# Reading a Binder Interface on Phosphoribosylanthranilate Isomerase

An arginine on a strand gives this site its character. It is one of several arginines around a pocket that also holds acidic and greasy residues, so a binder has to satisfy very different neighbours within a short distance. The target is N-(5'-phosphoribosyl)anthranilate isomerase from Bacillota, an enzyme of tryptophan biosynthesis. The structures and binding outcomes discussed here all come from computation; none has been measured.

Target sequence: MIIKVCGLKEKEHALSAARAGADLIGFVFAGSPRRVTPEQAGSIIRELPGTVKKVGVFVDEDSGVVNDIISRCGLDMVQLHGRETPDYCGEIICPVIKAFRIRDAETLNQMIPYRDKVEMFLMDTYVQGTTGGTGKTFDWSLARRASDLGKVLLAGGLTHGNVRTAIELAKPYGVDVSSGVETGGVKDITKIEAFIAEARGNQDVRITG

Starting binder, a 67-residue minibinder: MKKFTEDQYSLVDYFLDFEGDDELKKLAKKKGFTLEETYDFMYEIMKQEGVSDEYFEKLEEFRKTIQ

Modelled complex:
Amino acid sequence: MIIKVCGLKEKEHALSAARAGADLIGFVFAGSPRRVTPEQAGSIIRELPGTVKKVGVFVDEDSGVVNDIISRCGLDMVQLHGRETPDYCGEIICPVIKAFRIRDAETLNQMIPYRDKVEMFLMDTYVQGTTGGTGKTFDWSLARRASDLGKVLLAGGLTHGNVRTAIELAKPYGVDVSSGVETGGVKDITKIEAFIAEARGNQDVRITG
Amino acid sequence: MKKFTEDQYSLVDYFLDFEGDDELKKLAKKKGFTLEETYDFMYEIMKQEGVSDEYFEKLEEFRKTIQ
Repeated sequence: MIIKVCGLKEKEHALSAARAGADLIGFVFAGSPRRVTPEQAGSIIRELPGTVKKVGVFVDEDSGVVNDIISRCGLDMVQLHGRETPDYCGEIICPVIKAFRIRDAETLNQMIPYRDKVEMFLMDTYVQGTTGGTGKTFDWSLARRASDLGKVLLAGGLTHGNVRTAIELAKPYGVDVSSGVETGGVKDITKIEAFIAEARGNQDVRITG
Repeated sequence: MKKFTEDQYSLVDYFLDFEGDDELKKLAKKKGFTLEETYDFMYEIMKQEGVSDEYFEKLEEFRKTIQ
């Protein structure tokens, strides 16, 4: 199970995520409360162990600007979270994660032209959680079918409380978390550790809340 | 289910993924929407898609910034 922790702005949080066993560490360069500058991201990346891949997240940015930031910061991958085309993906000098908001089976058709252009897909969901008792649930079969097109990271509203069930239903290549490991908009190291433990399913977790 | 344009869906996606209020407002205006229209269709899309309740709280925070 590949685990991505995204939206890191602070060195101690990024190091804690890496120590807890995150495989991918994400930095947001798009307009967001989680946004970092190339200088901030670079200073954090230089201190991260080689055991984690460093991912830059962009939305509809110029490919030349993206490629410059990759080189300046030492990014290993980029996540393209806008309307970037398959041809745009081919202009990027490192492996690409292409994000899609899953809505229906037409989303799967939209992914097809990207298959040979990207390393992974990221599938966003923001539906009410999978932890028991909800009257409305996302059609997890769409995420499972997306795995026929390539490696899929499941994202959107994941927390330590729902990630185990989401993995069981969708059977993704990996999972992504951002706000689900925050308290008051700030990364919470205890939640990061709990999320990674639940996603791996390799120990009893005694975390409340 | 109501149909919305690709521009409307892309603004909802930006809001859910990044929460970048100032950037979202610029994108909405560039696409030809008023900020009140943007709140209204984001609410309807999120409701239609069954988005979790916590994101509606964030949407109300956004609404307060468009006055």

The arginine is the target's R101. Close by are R103, R83 and R34, the acids D124 and D176, the aromatic Y126, and a greasy patch formed by V28, V57 and V59. The binder covers this ground mainly with helix 1, helped by the loop and helix ends around positions 49 to 55.

Each round changes the template, meaning the best design so far. Mutations join the template only if predicted binding improves; otherwise they are dropped. Every round changes more than one residue, so an outcome belongs to the set of mutations, not to any one of them.

## Round 1: G20A and E49S

G20 lies in the binder's loop after helix 1, making only slight contact with the target's G31, S32 and P33. E49, at the end of helix 3, forms salt bridges with the target's R101 and R103 and rests against R103. The mutations are G20A, which adds a methyl group, and E49S, which swaps an acid for a small polar residue.

Predicted binding is weaker, and the template stays as it was. The variant has no reliably modelled position, so its new contacts cannot be read. A likely factor is that serine has no negative charge to offer the two arginines.

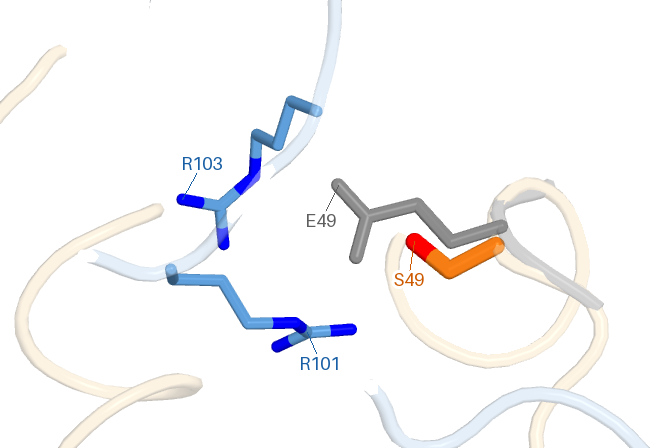
Close-up of E49S laid onto the earlier design's pose, with the old side chain in gray, the new one in orange and the target's R101 and R103 in blue. Here and below, any dashes link polar atoms that lie close in one sampled model; the text counts only contacts that most of the models share.

## Round 2: L16W, G20Q and V51M

L16, in helix 1, lies against the target's Y126 and also reaches it with a backbone hydrogen bond. V51, in the loop before helix 4, touches the same tyrosine from another part of the binder. L16W and V51M enlarge both residues, while G20Q puts a longer polar side chain beside G31, S32 and P33.

The predicted loss is large. The model does not place this variant with confidence, leaving no trustworthy contacts to compare. Extra bulk around Y126 may be hard to accommodate.

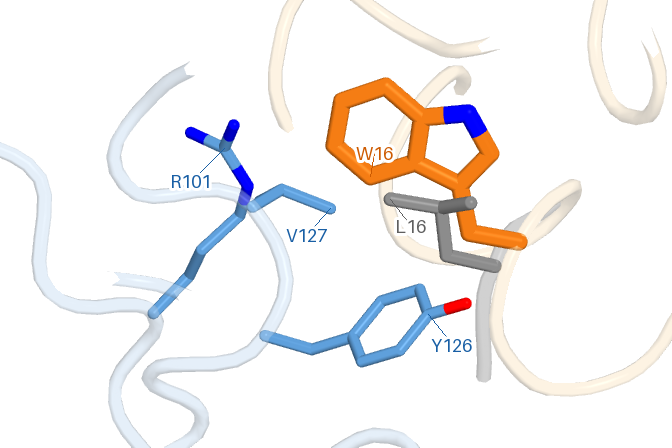
Close-up of L16W with the target's R101, Y126 and V127.

## Round 3: E19L, G50E and Y55R

E19, in the loop after helix 1, forms a salt bridge with the target's R34 and sits against P33. G50 pairs backbone to backbone with Q128, and Y55, in helix 4, rests on Y126. The mutations are E19L, G50E and Y55R: an acid becomes greasy, a glycine becomes an acid, and an aromatic becomes a base.

Predicted affinity decreases sharply. Again the variant's placement is too uncertain to show what replaces the old contacts. One plausible cost is the charge pairing with R34, which leucine cannot provide.

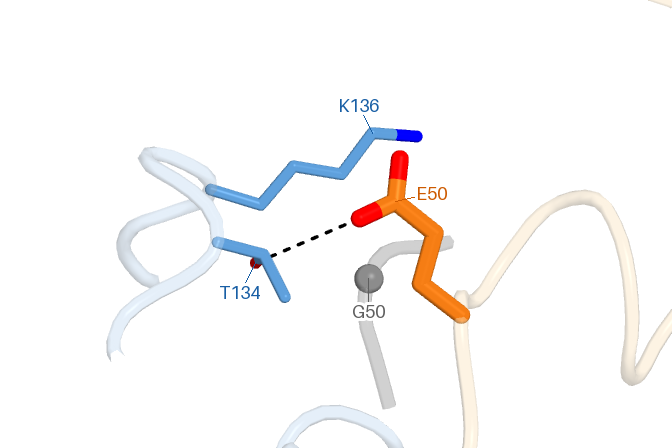
Close-up of G50E with the target's T134 and K136.

## Round 4: E6I and Y55W

E6, near the start of helix 1, only grazes the target's R83. Y55 has the larger role, lying against Y126. E6I replaces an acid with a greasy side chain, and Y55W exchanges one aromatic for a bigger one.

The modelled interaction gets much weaker, so both mutations are set aside. No dependable arrangement emerges for the new side chains. Tryptophan's extra size may be a poor fit where tyrosine sat, though E6I could also contribute.

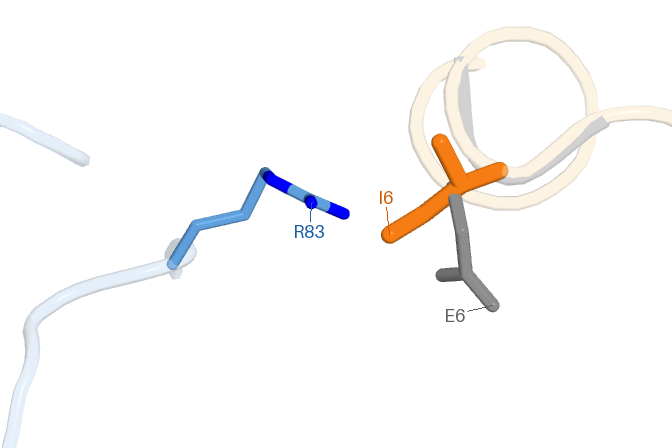
Close-up of E6I laid onto the earlier design's pose, with the target's R83.

## Round 5: D13W and V51I

D13 sits in the middle of helix 1, where it forms salt bridges with both R101 and R103 of the target and lies along R101. V51 touches Y126. D13W trades a small acid for a large, uncharged aromatic; V51I adds a little greasy bulk.

Predicted binding is far weaker than the template's. The model offers no firm position from which to read new contacts. Losing a negative charge that faces two arginines is a reasonable suspect, although V51I is not ruled out.

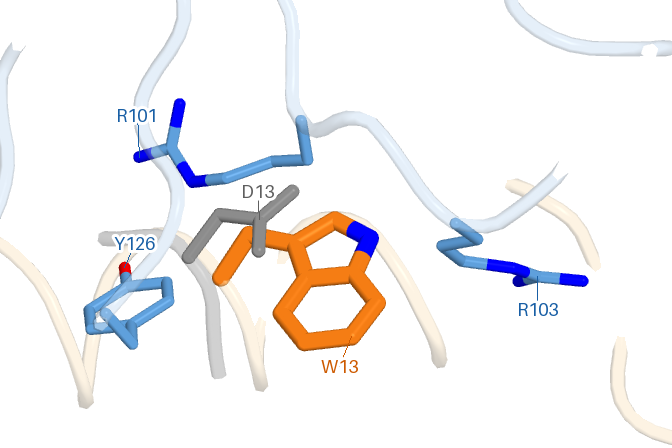
Close-up of D13W with the target's R101, R103 and Y126.

## Round 6: F18K and E49R

F18, at the end of helix 1, fills the greasy patch made by the target's V28, V57 and V59, and touches S32 and H81. Its backbone also hydrogen-bonds to S32. E49 still pairs with R101 and R103. F18K puts a charged chain where the phenyl ring was, and E49R reverses the charge opposite the arginines.

The result is a large predicted loss. With the variant's pose unresolved, the fate of each contact is unknown. Lysine's charge is probably unwelcome among the valines.

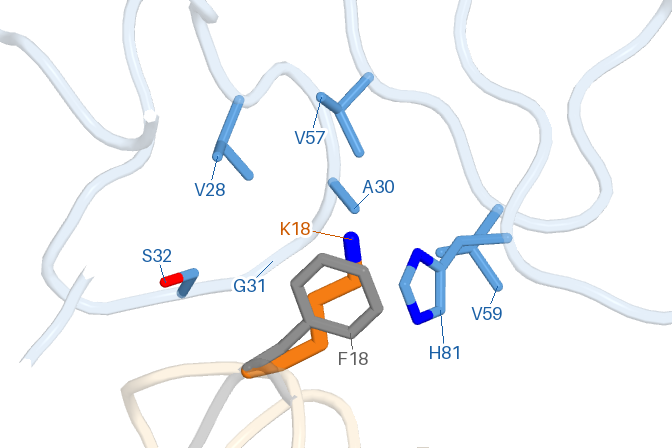
Close-up of F18K laid onto the earlier design's pose, with the target's V28, A30, G31, S32, V57, V59 and H81.

## Round 7: E6D and V12E

Both positions are in helix 1 and both are peripheral: E6 lightly contacts the target's R83, and V12 lightly contacts R101. E6D keeps the negative charge on a shorter side chain. V12E introduces a new acid near an arginine.

Predicted affinity falls heavily. Charge alone might have suggested otherwise, since both new residues are acids near arginines. The variant is not confidently placed, and the contacts do not explain the result.

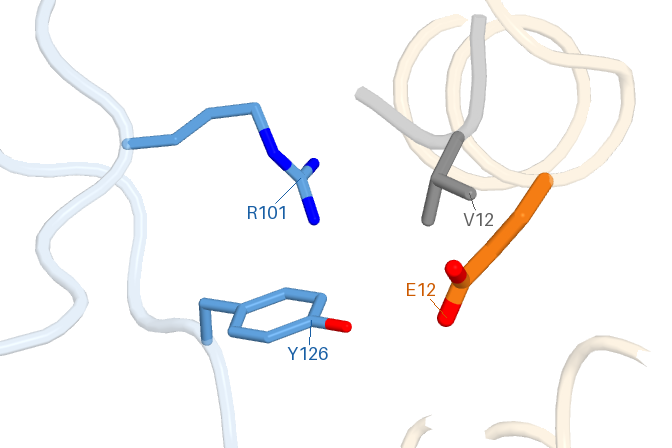
Close-up of V12E with the target's R101 and Y126.

## Round 8: L16I, D17G and Y55F

L16 and Y55 both lie against the target's Y126. Between the same partners and the catalytic pocket, D17 hydrogen-bonds to H81 and Y126, but its negative charge also sits close to the target's D124. L16I reshapes a greasy side chain, D17G removes a side chain altogether, and Y55F removes only a hydroxyl.

Binding is predicted to be much weaker, and the template is kept. No new contacts can be assigned with confidence. Glycine removes the awkward charge near D124, but it also has no side chain with which to replace the lost hydrogen bonds, which may matter more.

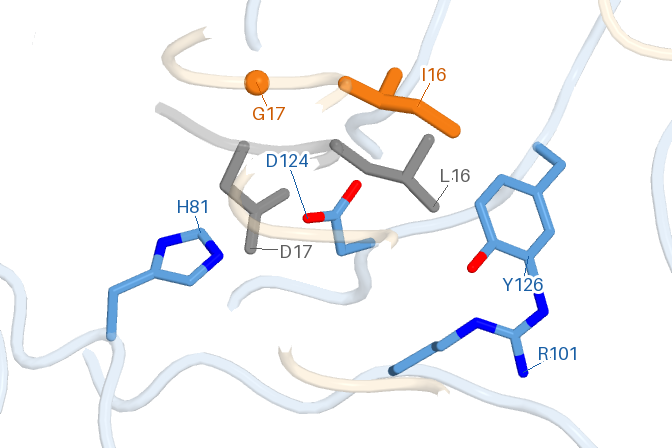
Close-up of D17G and L16I with the target's H81, R101, D124 and Y126.

## Round 9: E6R and D17Y

The same two neighbourhoods are changed differently here. E6 grazes R83, so E6R brings a positive charge towards a positive residue. D17 bonds to H81 and Y126 while crowding D124 with like charge, and D17Y replaces it with a large aromatic that can still hydrogen-bond.

Predicted affinity increases, and both mutations enter the template. Y17 now hydrogen-bonds to the target's Q79 and D176 and lies against H81 and D124. R6 rests along R83 despite their matching charges, the binder's D7 gains a salt bridge with R83, and F18 also touches A30. A likely contributor is that tyrosine reaches the pocket without placing a negative charge beside its acids.

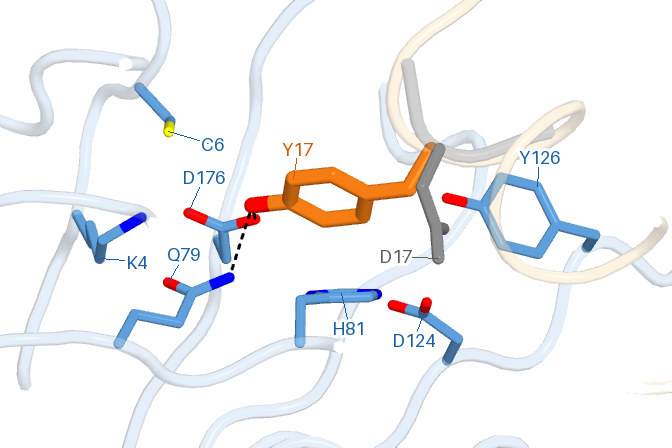
Close-up of D17Y with the target's K4, C6, Q79, H81, D124, Y126 and D176.

## Round 10: Y17E and E23I

Y17, now part of the template, hydrogen-bonds to Q79 and D176 and lies against H81 and D124. E23, in helix 2, touches the target's G31. Y17E exchanges the aromatic for an acid, and E23I makes a charged position greasy.

The modelled interaction gets far weaker. The variant lacks a dependable pose, so direct comparison stops there. Glutamate would bring negative charge back towards D124 and D176, a probable handicap.

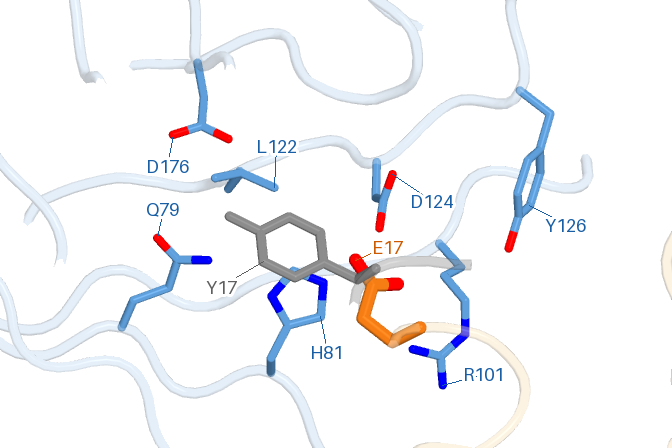
Close-up of Y17E with the target's Q79, H81, R101, L122, D124, Y126 and D176.

## Round 11: F18W and E49H

F18 occupies the greasy patch, touching V28, A30, S32, V57, V59 and H81. E49 holds its salt bridges with R101 and R103. F18W keeps an aromatic but makes it larger; E49H replaces a full negative charge with a ring that is neutral or positive.

A steep predicted drop follows, and neither mutation is carried forward. The new side chains have no reliable modelled positions. The patch may be too snug for tryptophan, although E49H may also be costly.

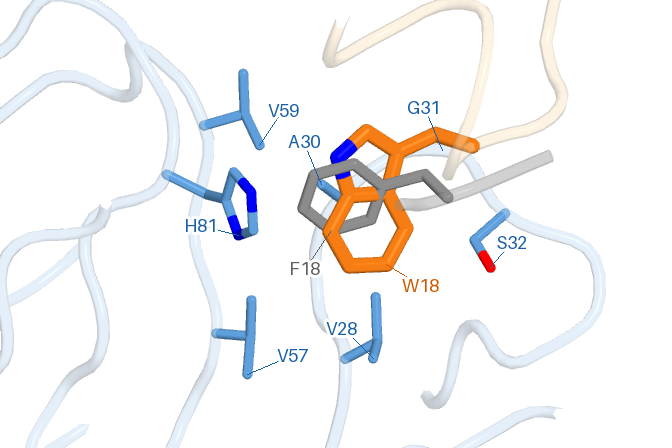
Close-up of F18W with the target's V28, A30, G31, S32, V57, V59 and H81.

## Round 12: L24V, K47E and E54D

None of these three residues has a steady contact with the target. L24 is in helix 2, K47 in helix 3 and E54 in helix 4. L24V trims a greasy side chain, K47E reverses a charge, and E54D shortens an acid.

Predicted binding is stronger, so all three join the template. The backbone at E47 now hydrogen-bonds to the target's K136, and the binder's Y14 gains contact with G31. V24 and D54 still touch nothing steadily. An acid near K136 may help through charge attraction, but these contacts only partly explain the gain.

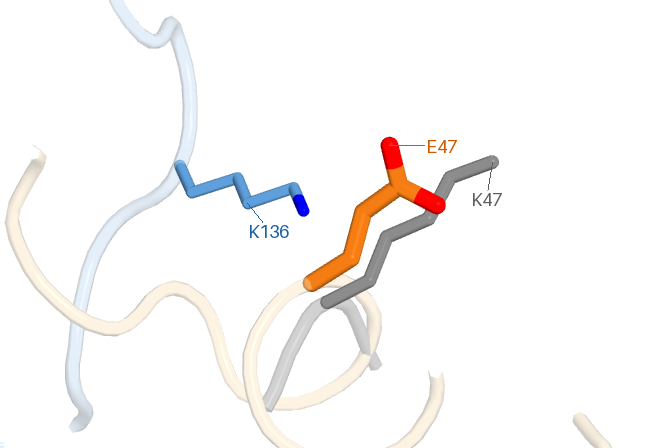
Close-up of K47E with the target's K136.

## Round 13: D7P, Y14H and Y55D

D7 forms a salt bridge with the target's R83. Y14's side chain hydrogen-bonds to the backbone of G31 and lies against G31 and V59, while Y55 rests on Y126 and G157. D7P removes an acid, Y14H substitutes a smaller ring, and Y55D replaces an aromatic with an acid.

Predicted affinity drops severely. The model cannot settle the variant's position, so the three effects stay entangled. Proline cannot supply the charge that D7 offers R83, which is one likely cost.

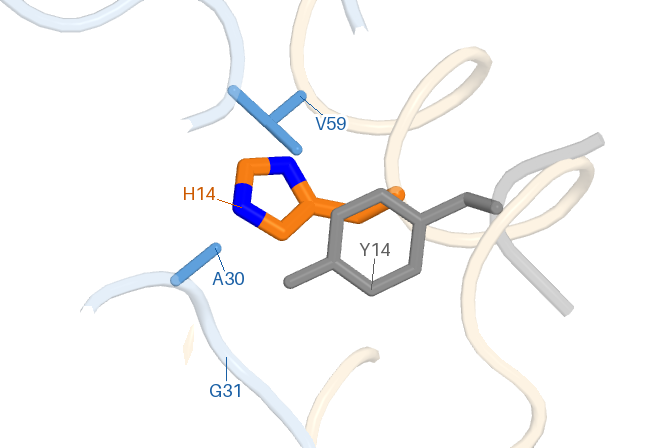
Close-up of Y14H with the target's A30, G31 and V59.

## Round 14: F18Y and Y55H

F18 remains buried against the valines, with A30, S32 and H81 around it. Y55 contacts Y126 and G157. F18Y adds a single hydroxyl to the ring, and Y55H replaces a phenol with a smaller, more polar ring.

Even these modest-looking changes bring a large predicted loss. No confident contacts are available for the variant. The added hydroxyl may be poorly matched to such a greasy setting, but Y55H shares the uncertainty.

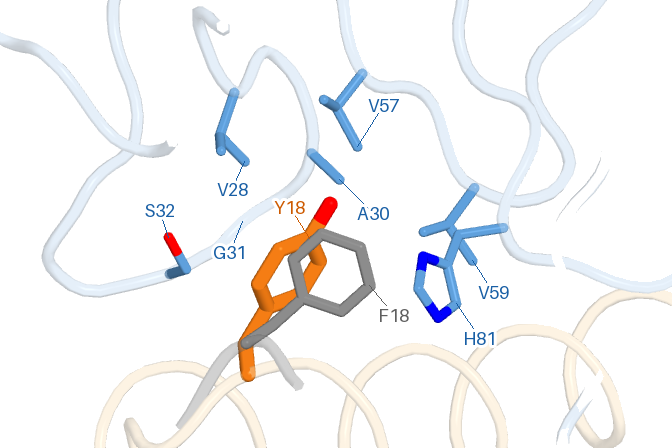
Close-up of F18Y with the target's V28, A30, G31, S32, V57, V59 and H81.

## Round 15: Y14H, G20A and E49L

Y14 hydrogen-bonds to the backbone of G31 and touches V59, G20 skims the loop from G31 to P33, and E49 pairs with R101 and R103. Y14H and G20A return in new company, joined by E49L, which replaces the acid with a greasy side chain.

Binding is predicted to be much weaker. This time the contacts are readable. H14 keeps V59 but loses G31, A20 touches S32, and L49 lies against both arginines without a salt bridge. Elsewhere, D13 loses its salt bridge with R103 and L16 its backbone bond to Y126. Leucine can touch the arginines but cannot answer their charge, a probable part of the loss.

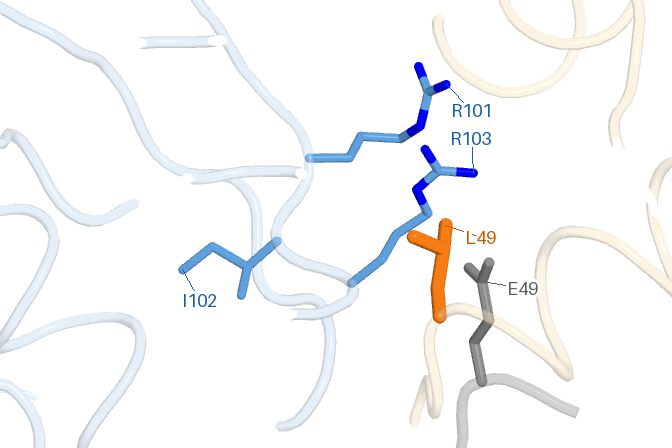
Close-up of E49L with the target's R101, I102 and R103.

## Round 16: S10D and E36Q

S10, in helix 1, makes faint contact with the target's R83. E36, in helix 3, has no steady target contact. S10D introduces an acid, and E36Q removes a charge while keeping a similar shape.

There is a predicted gain, and the template takes on both mutations. D10 forms a salt bridge with R83, while Q36 remains out of contact. L16 loses its backbone hydrogen bond to Y126, evidently a tolerable price. The new charge pairing is the likeliest visible reason.

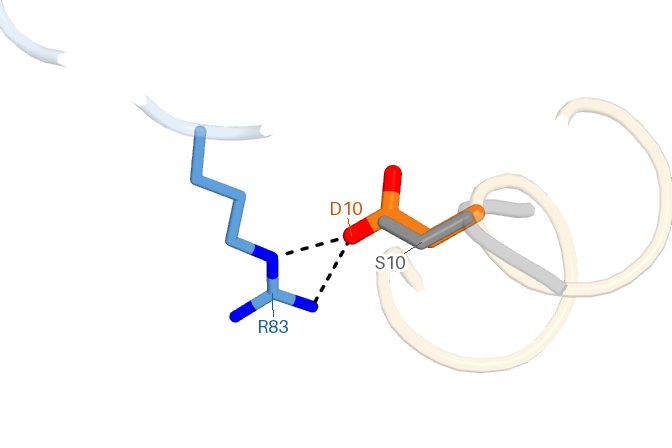
Close-up of S10D with the target's R83.

## Round 17: E23S and E49K

E23 touches the target's G31, and E49 forms salt bridges with R101 and R103. E23S shortens the first side chain and removes its charge. E49K reverses the charge of the second.

Predicted binding is far weaker, and the template is retained. S23 still touches G31, but K49 has only faint contact with T125, Y126 and V127. D10 gains a salt bridge with R101, L16 regains its backbone bond to Y126, and Y55 bonds to the backbone of G157. Against that, S52 loses its backbone pairing with Y126 and its contact with Q128, and D53 loses its bond to Q128. Lysine would repel the arginines that glutamate attracts, a likely problem.

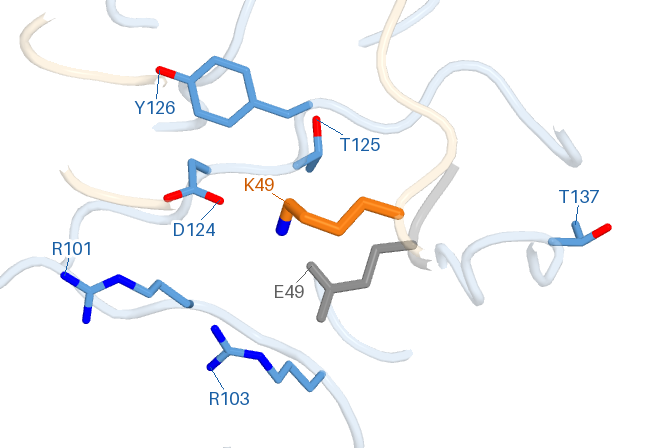
Close-up of E49K with the target's R101, R103, D124, T125, Y126 and T137.

## The best design

The best design is the template from round 16. It carries E6R, S10D, D17Y, L24V, E36Q, K47E and E54D, and its predicted binding is far stronger than the starting design's.

Final binder: MKKFTRDQYDLVDYFLYFEGDDEVKKLAKKKGFTLQETYDFMYEIMEQEGVSDDYFEKLEEFRKTIQ

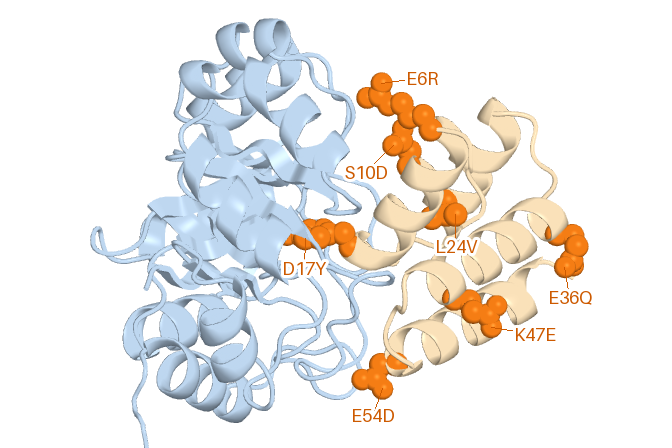
The whole final complex, with the target in pale blue, the binder in pale orange and the side chains that differ from the start as orange spheres.

## What this target wants from a binder

The predictions favor acids facing the arginines. In the final model, E49 and D13 pair with R101 and R103, D7 and D10 with R83, and E19 with R34. Serine, arginine, histidine, leucine and lysine at position 49 all appear in losing rounds, always with other mutations, so the case for glutamate is consistent but not isolated. An acid near an arginine is no guarantee, as round 7 shows, and R6 is tolerated beside R83.

The pocket near D124 and D176 favors a different residue: a tyrosine at position 17, which is large and can hydrogen-bond without a negative charge. Glycine and glutamate there both accompany losses.

At position 18, the predictions favor phenylalanine against the valines. Lysine, tryptophan and tyrosine all fare badly in combination, so added charge, bulk or polarity is best avoided. Tyrosine also looks worth keeping at positions 14 and 55, where every replacement tried belongs to a losing set. The same caution covers L16 and V51 beside Y126.

Finally, residues without steady target contact can still change in improving designs, as rounds 12 and 16 show, but their individual effects remain unknown. The safest reading is to preserve the charged and greasy anchors, then test single mutations to separate the effects that these rounds leave joined.